Researcher: How does a nanobody grip a surface where acidic and basic side chains sit close to greasy, aromatic ones? Covering the greasy parts risks stripping water from charges that then need partners. Our target is an unannotated protein from an Actinomycetota bacterium.

Target sequence: MPYKNVELLINGMEDLPEYRLTLCSKVDPKRREQLLASSSQEVRSRIVFVNGMSEANYSEILDDSFALVTASKDEGFGIPVIEAMSRSIPVVLSDIPIFREVASAAGRFFNPDSPSVFALAIKSLEEIGSWQKASKTSLERAKAFSWDDSAGKLNLLIQGLRD

Starting nanobody: QVQLQESGGGLVQAGGSLRLSCAAAGRTSGIKDMGWFRQAPGKEREFVGTMRLSFSLTYYADSVKGRFIISRDNAKNTVYLQMNSLKPEDTAVYYCAAPRGSSPEPEDYQYWGQGTQVTVSS

Computed backbone of the complex, before any changes:
């Protein structure tokens, strides 16, 4: 799961007081404390860790999410980005080549070194009509990725990510 | 299966206000968006506005921006259309609608109410 550079996302939450950040990956308690070490109690109260998640539970969380976000500075796996887009969820992504390739025009990209730029990207979706347009663009982009659980579409995605 | 029921239509003078309601019943847990459409006599049905329910995020047709406000009541599974500064050209049958699933696309709206008449006199 792309929780690399998660500290940047957590720091950006200072500028997003009406939002929660849900991390859908297994993070042991020591790492949780490390990730939250520099956070205020107010920010900590809005960070949610979810472990042991079934695919059905993940899909439900994703369907109720404002956006999928990642601040990865290196090859993050693109499957979560594609999954979010296929469910009409906007994606807000660090500006790295693989995420630009996967999301293309559907992505909102931010400098992975700037928490404030991440927060501004999230806030840009709050303008009337912006969220719906981003949601539509995500869905349209996801159609470029053919997907058959039995037929190896995972290989196609991996090849695109490694180019 | 989802049933949608509009109410609140009627006759109002130009410049006046009217509030429509759309109550959802049935299997509503999968409904993520609700929208409003209208159809004037002899015209095609046109989009009015929509709301992403989880965040109350709204989007409106240009013809109604600034005059119409969509809101909701979580406790009653009800979405409202507050229509202000009404004009005679707002006269139409108003429908609430919802897509099957979580699509933001108006053309994916599959559940429709019966409609409520709004008439704006000059």
């Amino acid at each position: 799961m792309p929780y690399k550079n998660v500290e940047l996302l957590i720091n950006g939450m200072e500028d997003l007081p009406e939002y929660r950040l849900t991390l859908c990956s297994k993070v042991d308690p020591k790492r949780r404390e490390q990730l939250l070490a520099s956070s205020s109690q107010e920010v900590r109260s809005r960070i949610v860790f979810v472990n042991g998640m079934s695919e059905a539970n993940y899909s439900e969380i994703l369907d109720d999410s404002f956006a999928l976000v990642t601040a990865s500075k290196d090859e993050g796996f693109g499957i979560p980005v594609i999954e979010a887009m296929s469910r009409s969820i906007p994606v807000v992504l660090s500006d790295i080549p693989i995420f630009r390739e996967v999301a293309s025009a559907a992505g909102r990209f931010f400098n992975p070194d700037s928490p404030s730029v991440f927060a501004l990207a999230i806030k840009s979706l709050e303008e009337i009509g912006s969220w719906q347009k981003a949601s539509k663009t995500s869905l349209e982009r996801a159609k470029a990725f053919s997907w058959d659980d039995s037929a190896g579409k995972l290989n196609l995605l991996i090849q695109g990510l490694r180019d | 299966q989802v049933q949608l029921q509009e109410s609140g239509g009627g006759l109002v003078q130009a410049g006046g206000s009217l509030r429509l309601s759309c109550a959802a019943a049935g299997r509503t847990s999968g409904i993520k968006d609700m929208g409003w459409f209208r159809q004037a006599p002899g015209k095609e049905r046109e989009f009015v506005g929509t709301m992403r329910l989880s965040f109350s995020l709204t989007y409106y047709a240009d013809s109604v921006k600034g005059r119409f406000i969509i809101s909701r009541d979580n406790a009653k599974n009800t979405v409202y259309l507050q229509m202000n500064s009404l004009k005679p050209e707002d006269t139409a049958v108003y429908y609430c609608a919802a897509p099957r699933g979580s699509s933001p696309e108006p053309e994916d709206y599959q559940y429709w109410g019966q409609g409520t008449q709004v008439t704006v006199s000059s």

Modeller: All structures and outcomes here are computed, and no experiment backs them. Numbering is sequential along each chain, without antibody conventions. The binder's CDR2 lies against the target's F66, W131 and Q132, its CDR3 meets target K136, and its K32 in CDR1 forms a salt bridge with target D64. Each variant is compared with the template, the best design so far.

Researcher: How would you characterise the impact of T to I at position 50 with F to N at position 55?

Modeller: The predicted bound state is destabilised, so the template stays. In CDR2, T50 only grazes target Q132, while F55 rests on target D64, S65 and F66. The variant has no reliable placement. A small amide probably cannot replace that ring's surface, though either mutation could be responsible.

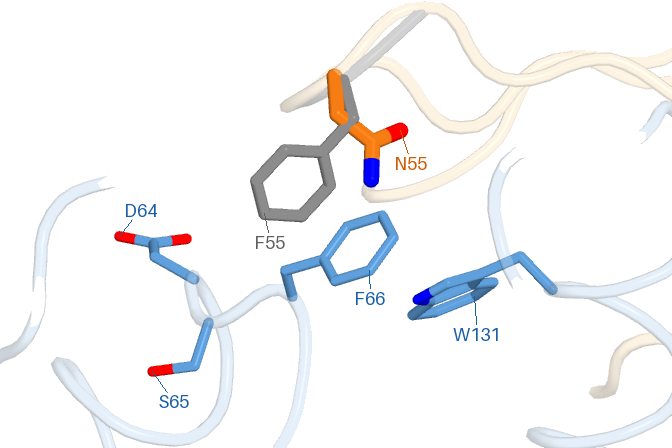
F to N at position 55 overlaid on the template's pose near target D64, S65, F66 and W131, with the old side chain gray, the new orange and target residues blue. Only one of the repeated predictions is pictured each time, with dashes for its possible hydrogen bonds; the text follows the consensus of the predictions, so the two can differ.

Researcher: Would L to I at position 57 with P to K at position 104 disrupt binding?

Modeller: Yes, predicted binding is disrupted, and no clear pose emerges. Binder L57 touches target F66 and W131, and P104 in CDR3 touches target S88, S135 and K136. Lysine may be repelled by K136, and losing proline may loosen the loop.

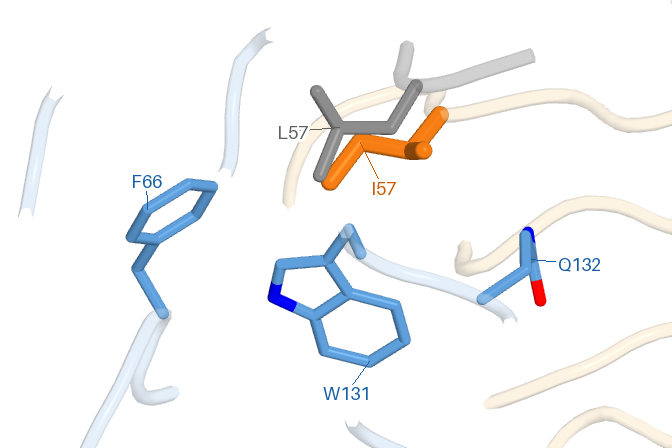
L to I at position 57 beside target F66, W131 and Q132.

Researcher: Claim: F to W at position 55 with L to H at position 57 makes a better binder than the template. Agree or disagree?

Modeller: Disagree; it is predicted to bind worse, with its position uncertain. Both original residues lean on target F66. A larger ring beside a more polar one may fit that hydrophobic patch poorly.

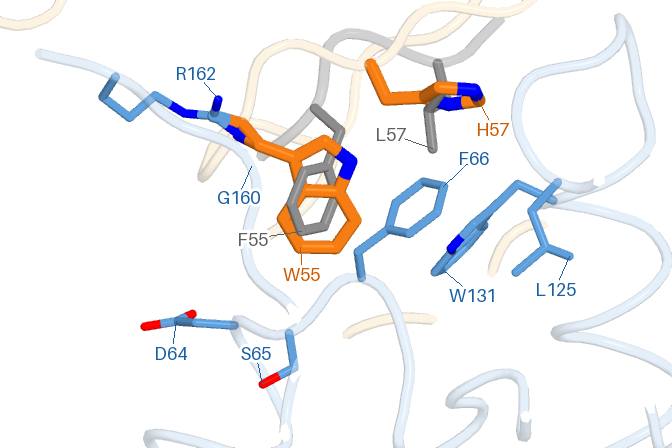
F to W at position 55 and L to H at position 57, with target residues including F66 and W131.

Researcher: Can L to A at position 57 with E to L at position 105 be regarded as beneficial?

Modeller: Yes, the prediction is favourable, and this becomes the template. A57 gives up target F66 but keeps W131 and the backbone hydrogen bond to Q132. Binder F55 now reaches W131, although R52 loses its bond to the backbone of target D63.

In CDR3, E105 had a salt bridge with target K136 but sat near the like charge of target E140. L105 instead lies against K136 and target L139. Removing repulsion and adding hydrophobic contact may outweigh the lost bridge, but neither mutation is isolated.

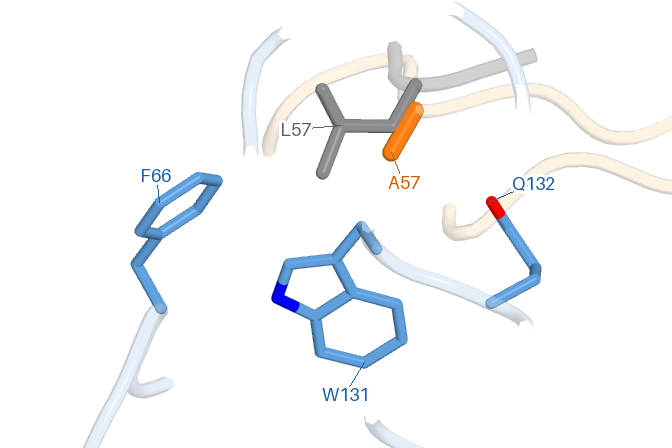
L to A at position 57 beside target F66, W131 and Q132.

Researcher: What do A to L at position 57 and T to N at position 58 do to the bound state?

Modeller: They strongly destabilise it in the prediction, leaving no dependable pose. Binder A57 and T58 hydrogen-bond through their backbones to target Q132 and G129. Leucine was accommodated at the start, so asparagine may be disturbing the backbone's shape, though that is only an inference.

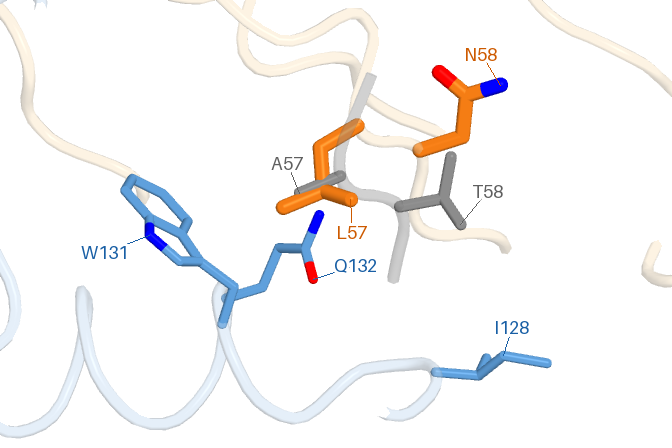
A to L at position 57 and T to N at position 58 near target I128, W131 and Q132.

Researcher: Would R to W at position 52 with Y to W at position 59 disrupt binding?

Modeller: Yes, severely, according to the model, which cannot settle on an arrangement. In CDR2, R52 lies on target W131 and Y59 on target G129 and Q132. The bulky indole rings may crowd this face.

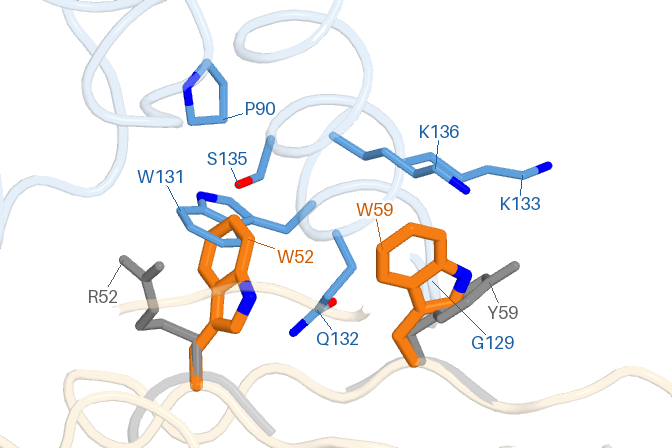
R to W at position 52 and Y to W at position 59, overlaid on the template's pose near target G129, W131 and Q132.

Researcher: Claim: F to M at position 55 with P to L at position 104 beats the template. Agree?

Modeller: Disagree; predicted binding is far worse, with no trustworthy pose. Binder F55 covers target S65, F66 and W131, while P104 meets target S88, S135, K136 and L139. Both replacements are hydrophobic but more flexible, which suggests that shape and rigidity matter.

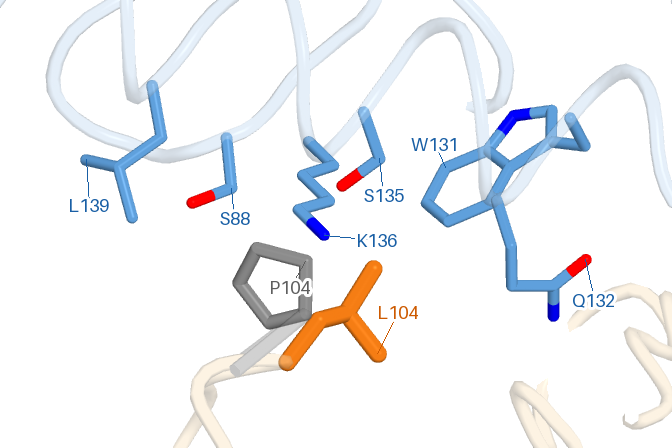
P to L at position 104, overlaid on the template's pose near target S88, S135, K136 and L139.

Researcher: Is F to Y at position 55 with L to G at position 105 beneficial?

Modeller: No, it is predicted to be highly detrimental, and the docking becomes uncertain. Tyrosine brings a hydroxyl to the aromatic patch, where it may lack a partner. Glycine removes the side chain that covered target K136 and L139.

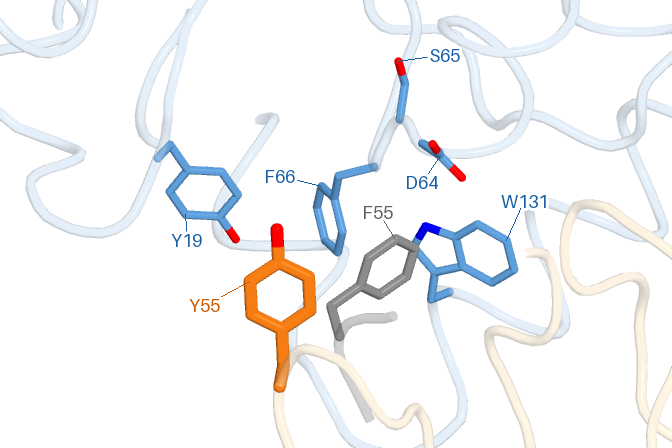
F to Y at position 55 near target D64, S65, F66 and W131.

Researcher: How would you characterise F to R at position 55 with T to N at position 58?

Modeller: The modelled bound state is greatly destabilised and poorly defined. Arginine replaces the ring against target F66 and W131 with a charge that may be costly to bury. Asparagine at 58 again accompanies a large drop, so blame remains unresolved.

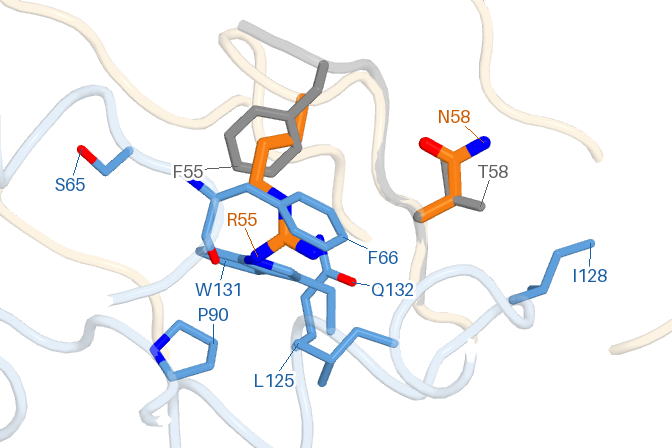
F to R at position 55 and T to N at position 58, overlaid on the template's pose near target F66, I128 and W131.

Researcher: Would R to K at position 52 with A to D at position 57 disrupt binding?

Modeller: Yes, predicted binding suffers badly, and no convincing complex forms. Both original residues touch target W131. Lysine keeps the charge but lacks arginine's flat end, and aspartate probably dislikes losing its water beside that ring.

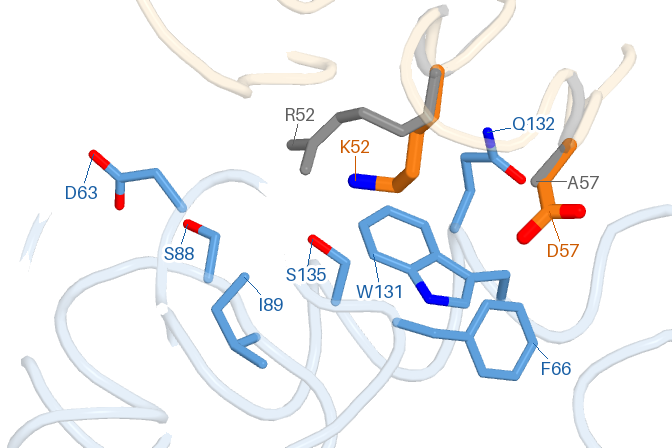
R to K at position 52 and A to D at position 57, overlaid on the template's pose near target D63, W131 and Q132.

Researcher: Claim: Y to H at position 59 with P to M at position 104 binds better. Agree?

Modeller: Disagree; it is expected to bind far worse, and its placement is unresolved. Histidine may cover target G129 and Q132 less well than tyrosine, while methionine removes proline's constraint on the loop beside target K136.

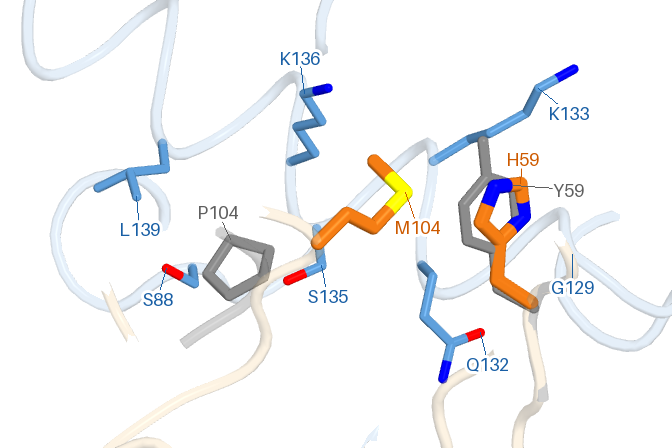
Y to H at position 59 and P to M at position 104, overlaid on the template's pose near target G129, Q132 and K136.

Researcher: Can K to E at position 32 with F to Y at position 55 be regarded as beneficial?

Modeller: No, the model finds it very detrimental and offers no firm pose. Glutamate would turn the salt bridge with target D64 into repulsion. Tyrosine again adds a hydroxyl near target F66, so either could contribute.

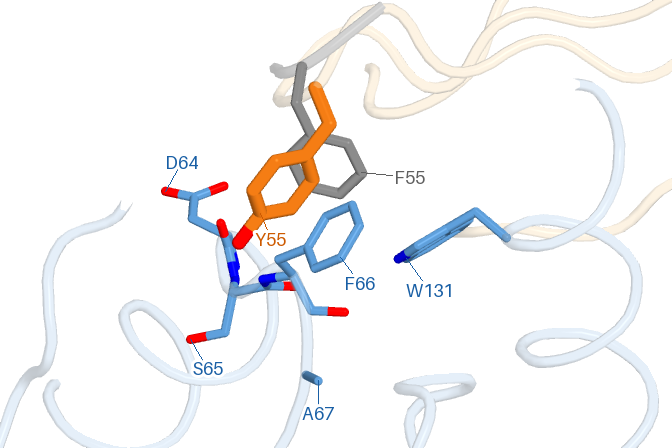
F to Y at position 55, overlaid on the template's pose near target D64, F66 and W131.

Researcher: What is the impact of D to N at position 33 with Y to M at position 59?

Modeller: The predicted bound state is stabilised, and both mutations enter the template. In CDR1, D33 had no steady contact, and N33 just brushes target Q132. M59 keeps tyrosine's contacts with target G129 and Q132. Binder T50 now presses on Q132, S54 hydrogen-bonds to target D64, and R52 regains the D63 backbone, while P104 leaves target S135. Shedding a charge or slimming a side chain may let CDR2 seat more closely.

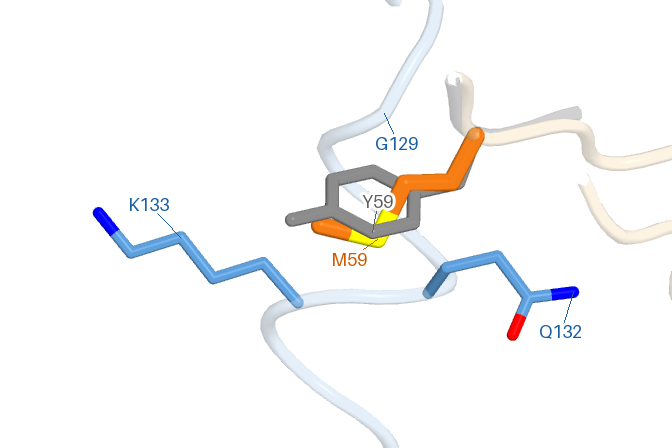
Y to M at position 59 beside target G129, Q132 and K133.

Researcher: Would T to L at position 58 with S to T at position 102 disrupt binding?

Modeller: No, predicted binding is enhanced, giving a new template. L58 keeps the backbone-to-backbone bond with target G129. In CDR3, T102 retains serine's hydrogen bond to the backbone of target R87, touches target D63 and bonds through its own backbone to target S88. Binder P104 loses target L139. Threonine's extra methyl may fill space and steady the loop, though leucine could also contribute.

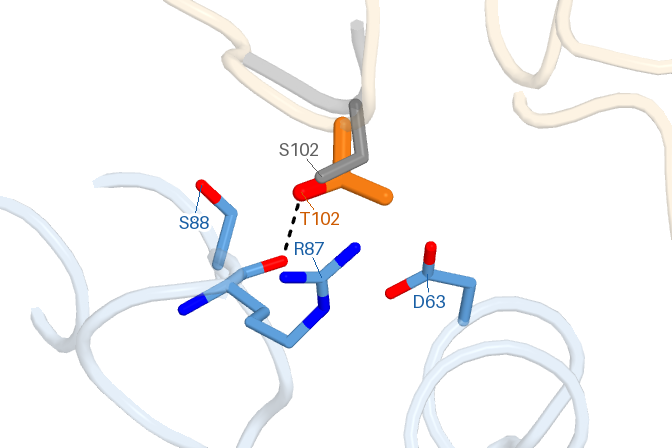
S to T at position 102 beside target D63, R87 and S88.

Researcher: Claim: T to L at position 50 with L to T at position 58 improves on the template. Agree?

Modeller: Disagree; predicted binding is much worse, with no credible pose. Threonine at 58 served earlier templates, so suspicion falls on position 50, where leucine may be too large against target Q132.

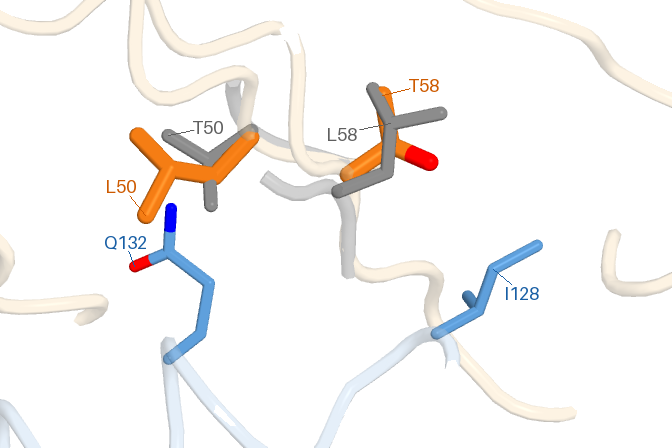
T to L at position 50 and L to T at position 58, overlaid on the template's pose near target I128 and Q132.

Researcher: Is T to Y at position 50 with F to L at position 55 beneficial?

Modeller: No, it is computed to be strongly detrimental, leaving the orientation in doubt. Tyrosine may crowd target Q132, and leucine lacks the flat face that phenylalanine offers target F66 and W131.

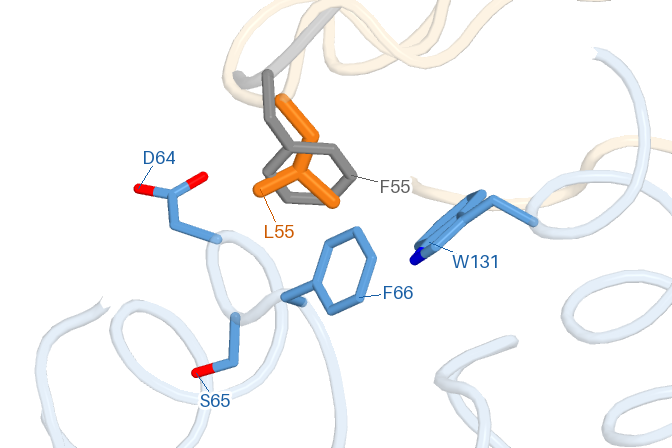
F to L at position 55 near target D64, S65, F66 and W131.

Researcher: How would you characterise R to Q at position 52 with L to I at position 58?

Modeller: The predicted bound state is greatly destabilised, although a pose survives. Q52 still touches target W131 but loses the bond to the D63 backbone, and I58 keeps its bond to target G129. An earlier variant improved despite losing that D63 bond, so contacts alone don't explain this drop.

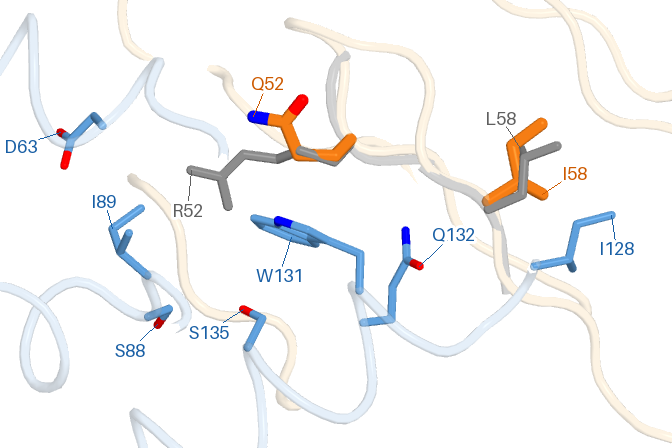
R to Q at position 52 and L to I at position 58 near target D63, I128 and W131.

Researcher: Which design is best overall, and what does this target want?

Modeller: The current template, carrying N33, A57, L58, M59, T102 and L105. It is predicted to bind far better than the start, with moderate confidence in its interface.

Final sequence: QVQLQESGGGLVQAGGSLRLSCAAAGRTSGIKNMGWFRQAPGKEREFVGTMRLSFSALMYADSVKGRFIISRDNAKNTVYLQMNSLKPEDTAVYYCAAPRGTSPLPEDYQYWGQGTQVTVSS

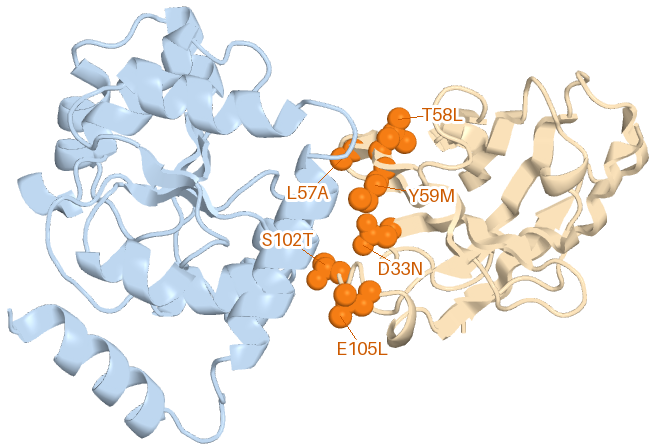
The whole final complex, with the target pale blue, the binder pale orange and side chains that differ from the start as orange spheres.

Modeller: The predictions favour a CDR2 fitted around target F66 and W131, with phenylalanine at 55, arginine at 52 and a small alanine at 57. Backbone bonds from 57 and 58 hold target Q132 and G129, flanked by compact T50, flexible M59 and framework Y60 on target I128. Binder K32 and S54 supply a positive charge and a hydroxyl for target D64. In CDR3, they favour threonine at 102 for target R87 and S88, proline at 104, and leucine at 105 against target K136 and L139.

They argue against replacing F55, R52 or P104, enlarging position 50, or putting acids at 32 or 57. Because mutations always come in pairs, each single-position preference remains an inference.